# Shaping a minibinder against a bacterial zinc finger protein

The target was a bacterial protein containing a CHC2-type zinc finger domain; the sequence used may be only one domain of it. Its binding site was mostly helical, with hydrophobic side chains bordered by charged ones and by the N-terminal loop.

Target sequence: MARIPKDIIERVMDTADIVDVVSQYVDLKQRGPDFFGLCPFHSEKTPSFSVAPGKQIYYCFGCHSGGNVFSFFNGLSKNPFS

Starting minibinder: DRRYRRRVRRKIRRMRRLVRDFRRFARENGDKKMERQVDEAEQIVKLIVKLAKNEKAVKRLSGRFILVLFQIIIDPRNQ

The predicted pose of the binder on its target:
């Protein structure tokens, strides 16, 4: 059984822009250097989901989830509502 | 903008290399589903080339391109 080579996965990660990816799922509004929107991992009415393009990470102040673009996809995979 | 055009050309080159490598992997493993997913990713690159002057379209399509490749990566069949 063949697995996808790690160097290919790393090149996908290097090519990814987390803002572009998250924007597929979250209506992001820019606030200074960062972007904010409603978290896709828990229910809320006040935007607490932040995306930092400089660091290429997200963090939710509401549910404390955070990580890189790969973490974001893993989070969506565990949520049957995505 | 000349800097923007250079950035987009570099992005397209990187994406084409990814499509090539994923397609080779799919064919080596006889994986028809992955080959269809690679076809979708390639169509997105073609759209990016066509719409290269529209930064908003390129950003949206770039996100979708990455999403298609991640769907391949996280597929339990490929682990």
């Amino acid at each position: 059984m063949a697995r996808i080579p790690k160097d290919i996965i790393e090149r996908v990660m290097d090519t990814a822009d987390i803002v572009d990816v998250v924007s597929q799922y979250v209506d992001l509004k820019q606030r200074g250097p960062d972007f904010f929107g409603l978290c896709p991992f828990h229910s809320e009415k006040t935007p607490s989901f932040s995306v930092a393009p400089g660091k290429q990470i997200y963090y939710c102040f509401g549910c404390h989830s955070g990580g890189n673009v790969f973490s974001f996809f893993n989070g969506l995979s565990k949520n049957p509502f995505s | 903008d000349r800097r923007y055009r250079r950035r987009v050309r570099r992005k397209i080159r990187r994406m084409r290399r990814l499509v090539r490598d994923f397609r080779r992997f799919a064919r080596e493993n006889g994986d028809k589903k992955m080959e269809r997913q690679v076809d979708e990713a390639e169509q997105i690159v073609k759209l990016i080339v066509k719409l290269a002057k529209n930064e908003k379209a390129v950003k949206r399509l770039s996100g979708r391109f990455i999403l298609v490749l991640f769907q391949i990566i996280i597929d339990p069949r490929n682990q």

The 79-residue binder faced the site with helices 1 and 3. Each step applied one or more swaps to the best design so far, called the reference. Nothing was measured experimentally: all structures and binding effects are computational predictions.

## 1. R77M

Binder Arg77, in helix 3, had no consistent contact with the target. With methionine in its place, the modelled interface improved, and R77M entered the reference. Met77 lay against target Met1, so the gain may have come from a nonpolar contact, from removing the arginine, or both.

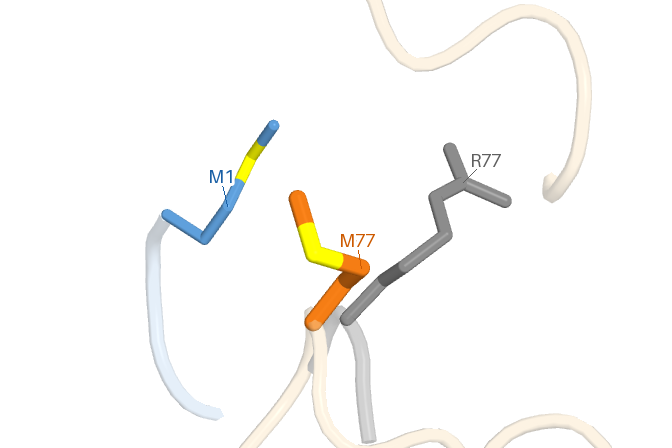
R77M beside target Met1, with the old side chain gray, the new one orange and target residues blue. The close-ups each come from a single predicted structure, whose polar contacts are dashed; some don't hold up in repeat predictions, and the text doesn't count them.

## 2. F70L

Binder Phe70, in helix 3, sat among the target's Val12, Met13, Val69, Phe70 and Phe73. Swapping it for leucine left the prediction about level, and the reference stayed. Of those partners, Leu70 kept only Phe73. The contacts do not explain why this cost so little, but an aromatic ring appeared dispensable.

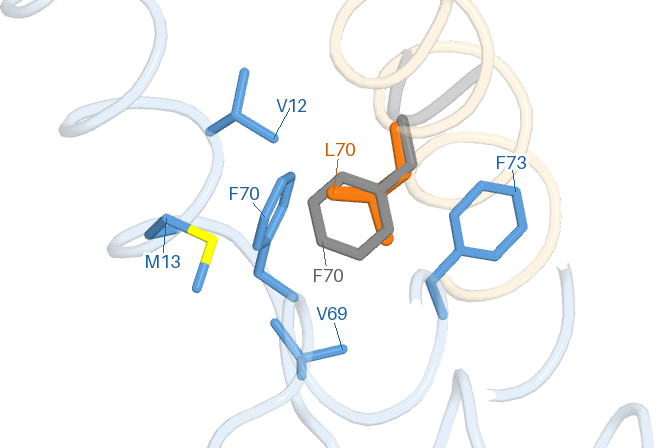
F70L with target Val12, Met13, Val69, Phe70 and Phe73.

## 3. G63D and N78L

In binder helix 3, Gly63 grazed target Asp20, Val21 and Gln24, while Asn78 rested on target Ile4. The double swap came out far behind in the prediction and was dropped.

Asp63 pressed against target Asp20, and Leu78 only brushed target Ala2. Binder Leu18, Lys59 and Arg60 also lost contacts with target Thr15, Asp20 and Gln24, respectively. Repulsion between the aspartates is a plausible cause, although neither swap was tested alone.

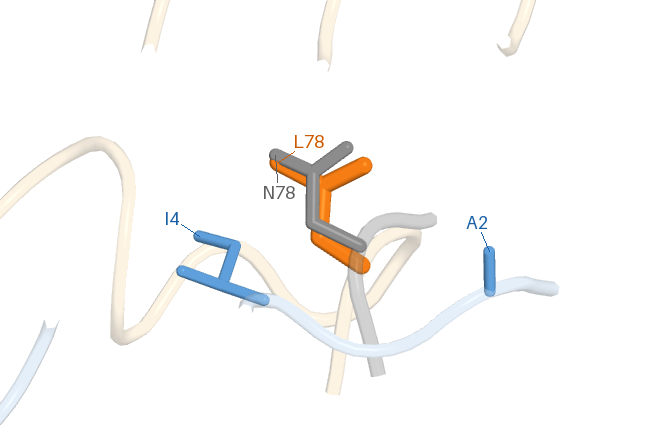
N78L with target Ala2 and Ile4.

## 4. K11R and I66K

Binder Lys11, in helix 1, hardly reached target Asp20; Ile66, in helix 3, nestled against target Thr15, Ala16 and Val21. The modelled interface deteriorated sharply, and the pair was discarded.

The variant could not be placed reliably on the target, so its contacts are unknown. K11R preserved charge, whereas I66K put a charge into largely nonpolar surroundings, making it the likelier, though unproven, cause.

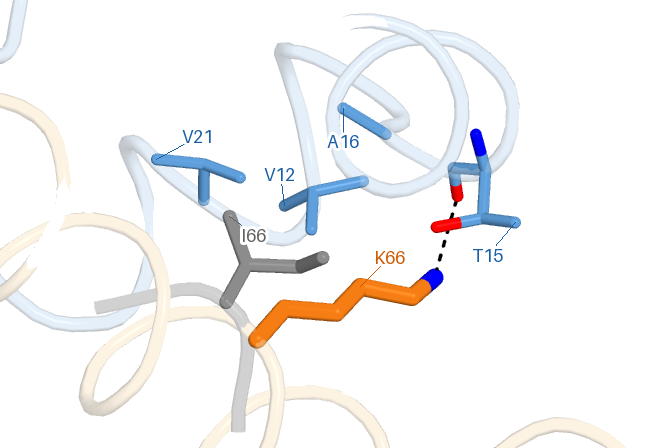
I66K with target Val12, Thr15, Ala16 and Val21.

## 5. L18Y

Binder Leu18, in helix 1, fitted against target Arg11, Val12 and Thr15. Tyrosine here was predicted to diminish binding greatly, so leucine remained.

Tyr18 still touched Arg11 and Val12, and it hydrogen-bonded to Thr15 and the Arg11 backbone. Binder Arg14 gained contact with Thr15, but binder Ile66 lost it, and binder Lys59 no longer rested on target Asp20. The ring probably disturbed the neighbouring fit by more than its hydrogen bonds could repay.

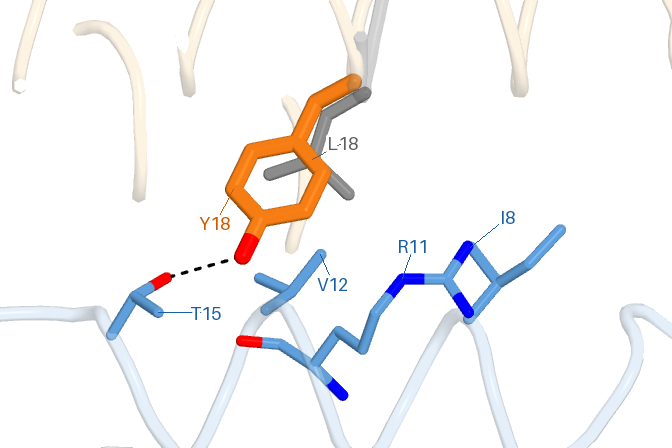
L18Y with target Ile8, Arg11, Val12 and Thr15.

## 6. M77L

Binder Met77 lay against target Met1. Leucine made no appreciable difference to the prediction, and methionine was retained. Leu77 scarcely reached Met1, which suggests that the gain in step 1 owed more to replacing arginine with a nonpolar residue than to that particular contact.

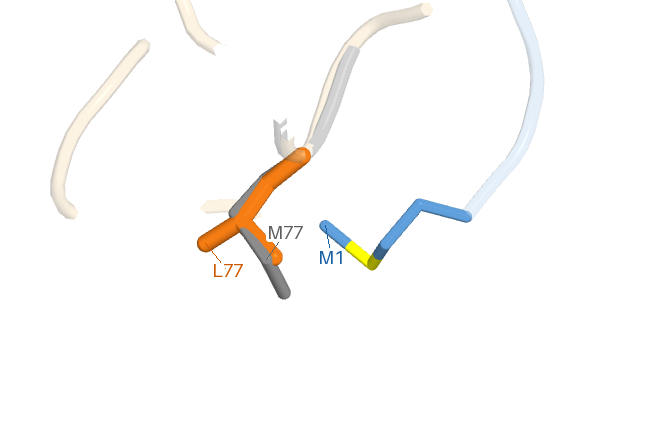
M77L with target Met1.

## 7. K59G

Binder Lys59, in helix 3, leaned on target Asp20 and formed a salt bridge with it. The modelled interaction held steady with glycine, and the reference was unchanged. Gly59 only skimmed Asp20, but binder Lys11 picked up a salt bridge to it, possibly compensating for the loss.

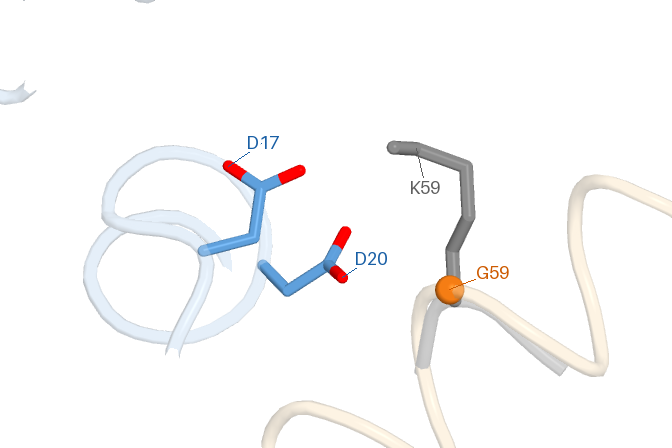
K59G with target Asp17 and Asp20.

## 8. I66M and F70L

Binder Ile66 touched target Thr15, Ala16 and Val21, and binder Phe70 occupied the hydrophobic cluster described in step 2. The pair came out neither ahead nor behind in the prediction and was not kept.

Met66 contacted target Val12, Ala16 and Val21, while Leu70 met target Val21, Phe70 and Phe73. In helix 1, binder Asp21 gained contact with target Ile8, and binder Arg17 met the like-charged target Arg11. The nonpolar patch seemed able to accept a different arrangement of hydrophobic side chains.

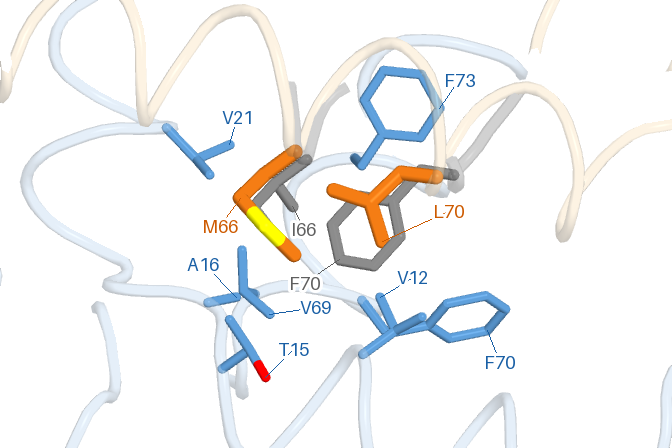
I66M and F70L with target Val12, Thr15, Ala16, Val21, Val69, Phe70 and Phe73.

## 9. L18V and R60A

Binder Leu18 spanned target Arg11, Val12 and Thr15; Arg60, in helix 3, made a backbone hydrogen bond to target Gln24. With both swapped, the modelled interaction got weaker, and the reference stood.

Ala60 preserved the hydrogen bond, but Val18 reached only Arg11. Binder Arg17 and Asp21 gained the same contacts as in step 8. Valine may have been too short for its space, though a contribution from R60A cannot be excluded.

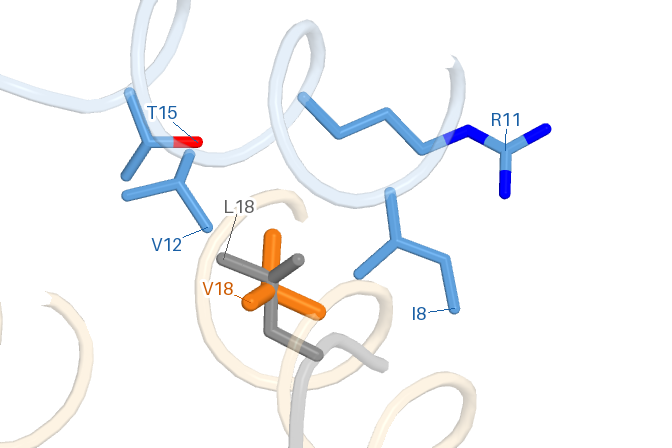
L18V with target Ile8, Arg11, Val12 and Thr15.

## 10. L18F and L69R

Binder Leu18 and Leu69, the latter in helix 3, both touched target Val12, with Leu18 also meeting Arg11 and Thr15. This variant fell far behind in the prediction and was set aside.

No trustworthy binding arrangement emerged. Crowding by a ring at position 18 would agree with step 5, but a long, charged arginine beside Val12 could also have contributed.

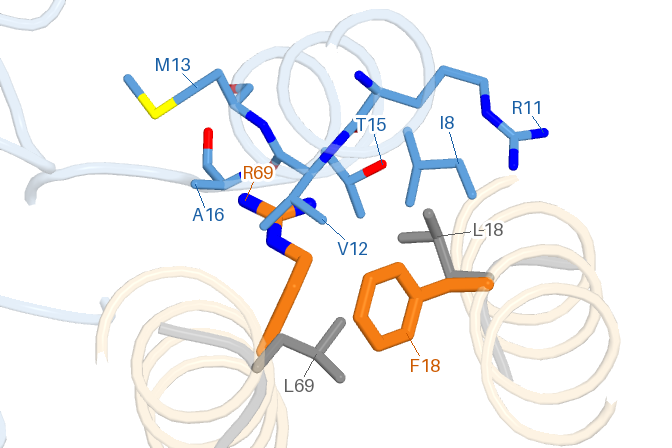
L18F and L69R, laid onto the earlier design's pose, with target Ile8, Arg11, Val12, Met13, Thr15 and Ala16.

## 11. L67I and P76Q

In binder helix 3, Leu67 contacted target Val21, Gln24, Tyr25 and Phe73, while Pro76 had no lasting partner. Together the swaps were predicted to boost binding, and both joined R77M in the reference.

Ile67 kept the same partners. Gln76 hydrogen-bonded to the backbone of target Ala2 and lay against target Ile4, and binder Asp21 gained contact with target Ile8. Gripping the N-terminal loop may explain the gain, and losing proline may have steadied the helix, but neither swap can be credited alone.

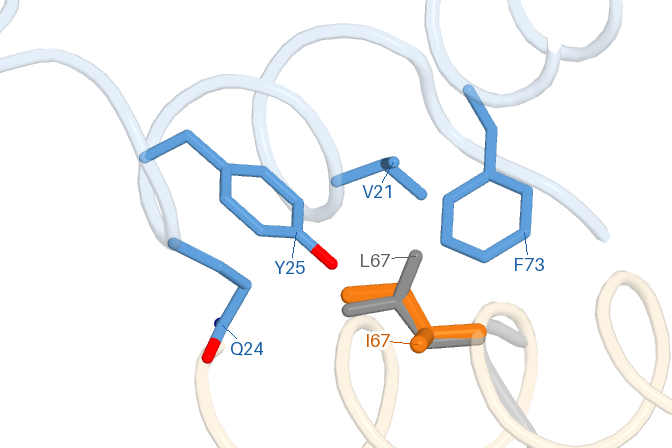
L67I with target Val21, Gln24, Tyr25 and Phe73.

## 12. R14E

Binder Arg14, in helix 1, rested on target Asp14. Reversing its charge had essentially no predicted effect, so arginine stayed. Glu14 made only glancing contact with target Thr15. Despite the opposite charges, the original pairing apparently contributed little.

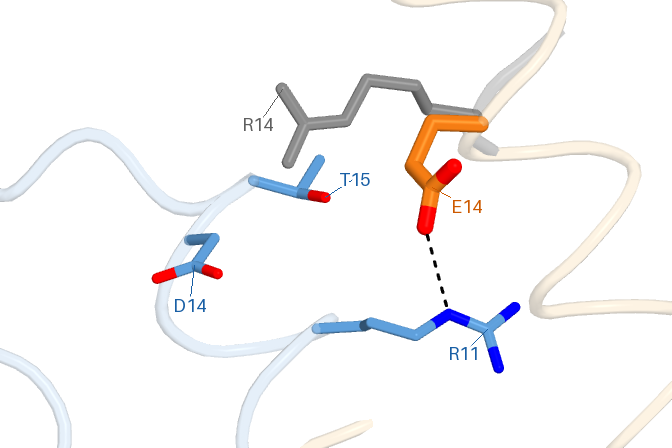
R14E with target Arg11, Asp14 and Thr15.

## 13. R64I

Binder Arg64, in helix 3, only brushed target Gln24. The modelled interface was much the same with isoleucine, which was not adopted. Ile64 touched Gln24 just as lightly, probably lying too far toward the rim for hydrophobicity to help.

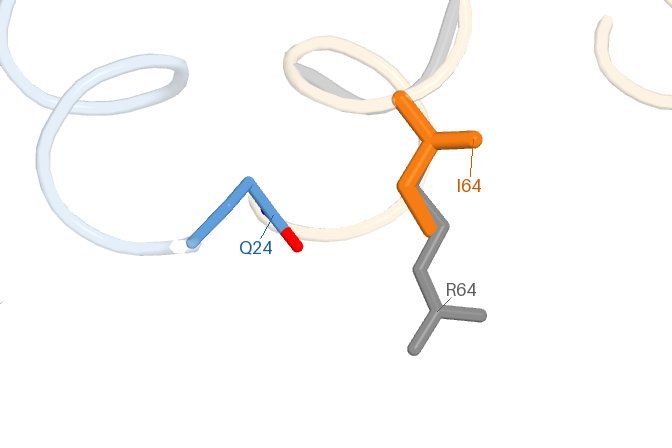
R64I with target Gln24.

## 14. R14K and F70W

Binder Arg14 touched target Asp14, and binder Phe70 lay among the target's Val12, Met13, Val69, Phe70 and Phe73. The modelled interface deteriorated, and neither swap was carried forward.

Lys14 grazed target Thr15, while Trp70 kept only the target phenylalanines. Binder Ile66 gained target Phe73, but binder Ile67 lost target Val21, and binder Ile73 and Ile74 lost target Phe70. Since position 14 had tolerated a charge reversal, tryptophan's bulk is the likelier cause, perhaps by prying its neighbours away.

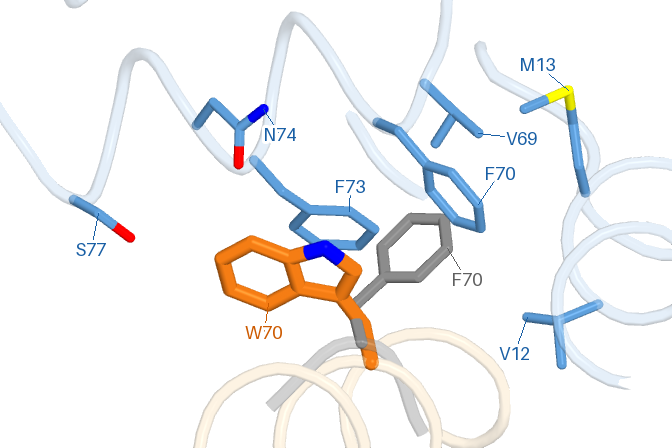
F70W with target Val12, Met13, Val69, Phe70, Phe73, Asn74 and Ser77.

## 15. L69E

Binder Leu69 sat against target Val12. Glutamate left predicted binding roughly unchanged, and the reference kept leucine.

Glu69 still touched Val12, presumably through its methylene groups. Binder Leu18 lost target Thr15, and binder Arg20 approached the like-charged target Arg11. Position 69 could therefore carry a charge, so charge alone seems an insufficient explanation for step 10.

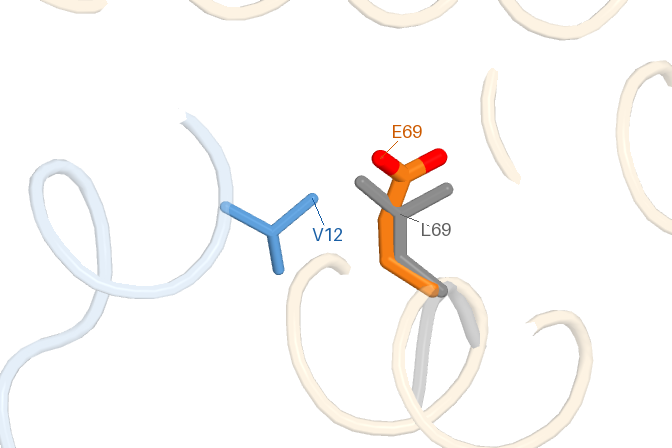
L69E with target Val12.

## 16. D21E and R64Q

Binder Asp21 touched target Ile8 and formed a salt bridge with target Arg11; binder Arg64 skimmed target Gln24. The prediction showed no real change, and the reference was kept.

Glu21 preserved both interactions and also lay along Arg11, as did binder Arg17. Gln64 remained marginal. Either acidic side chain appeared able to serve Arg11.

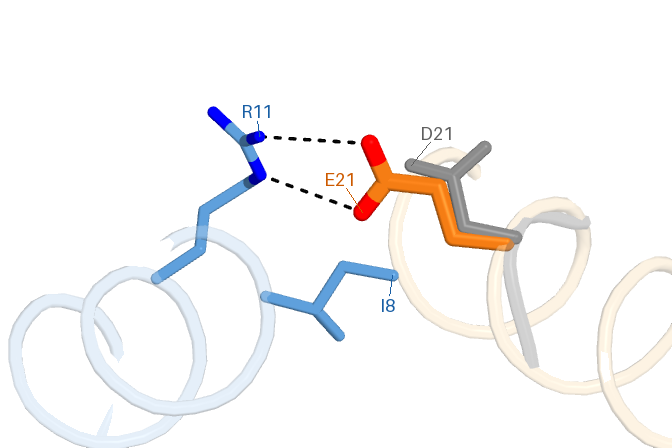
D21E with target Ile8 and Arg11.

## What this target wants from a binder

The best design was the reference from step 11, carrying L67I, P76Q and R77M. It came out far ahead of the starting design in the prediction, with a confidently modelled interface.

Final sequence: DRRYRRRVRRKIRRMRRLVRDFRRFARENGDKKMERQVDEAEQIVKLIVKLAKNEKAVKRLSGRFIIVLFQIIIDQMNQ

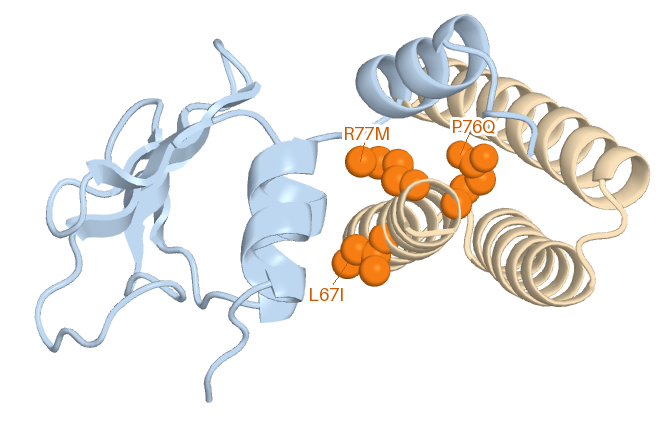
The final complex, with the target pale blue, the binder pale orange and side chains that differ from the start as orange spheres.

The predictions favored a hydrophobic core of carefully sized side chains. Binder position 18 preferred leucine against target Arg11, Val12 and Thr15. Positions 66, 67 and 70 covered the patch around target Val21 and Phe73, suiting isoleucine or methionine at 66, isoleucine or leucine at 67, and phenylalanine or leucine at 70. Binder Phe22, Phe25, Ile73 and Ile74 extended the nonpolar surface but were never varied.

Around that core, the predictions favored a nonpolar residue over arginine at binder position 77, although it made no clear target contact in the final model. Gln76, introduced alongside Ile67, held the target's N-terminal loop, and either acid at position 21 paired with target Arg11. Positions 14, 59, 64 and 69 each tolerated a substantial change.

The clearest thing to avoid, by these predictions, was tyrosine at binder position 18. Paired swaps also argued, less directly, against phenylalanine or valine there, tryptophan at 70, lysine at 66, and aspartate at 63 facing target Asp20.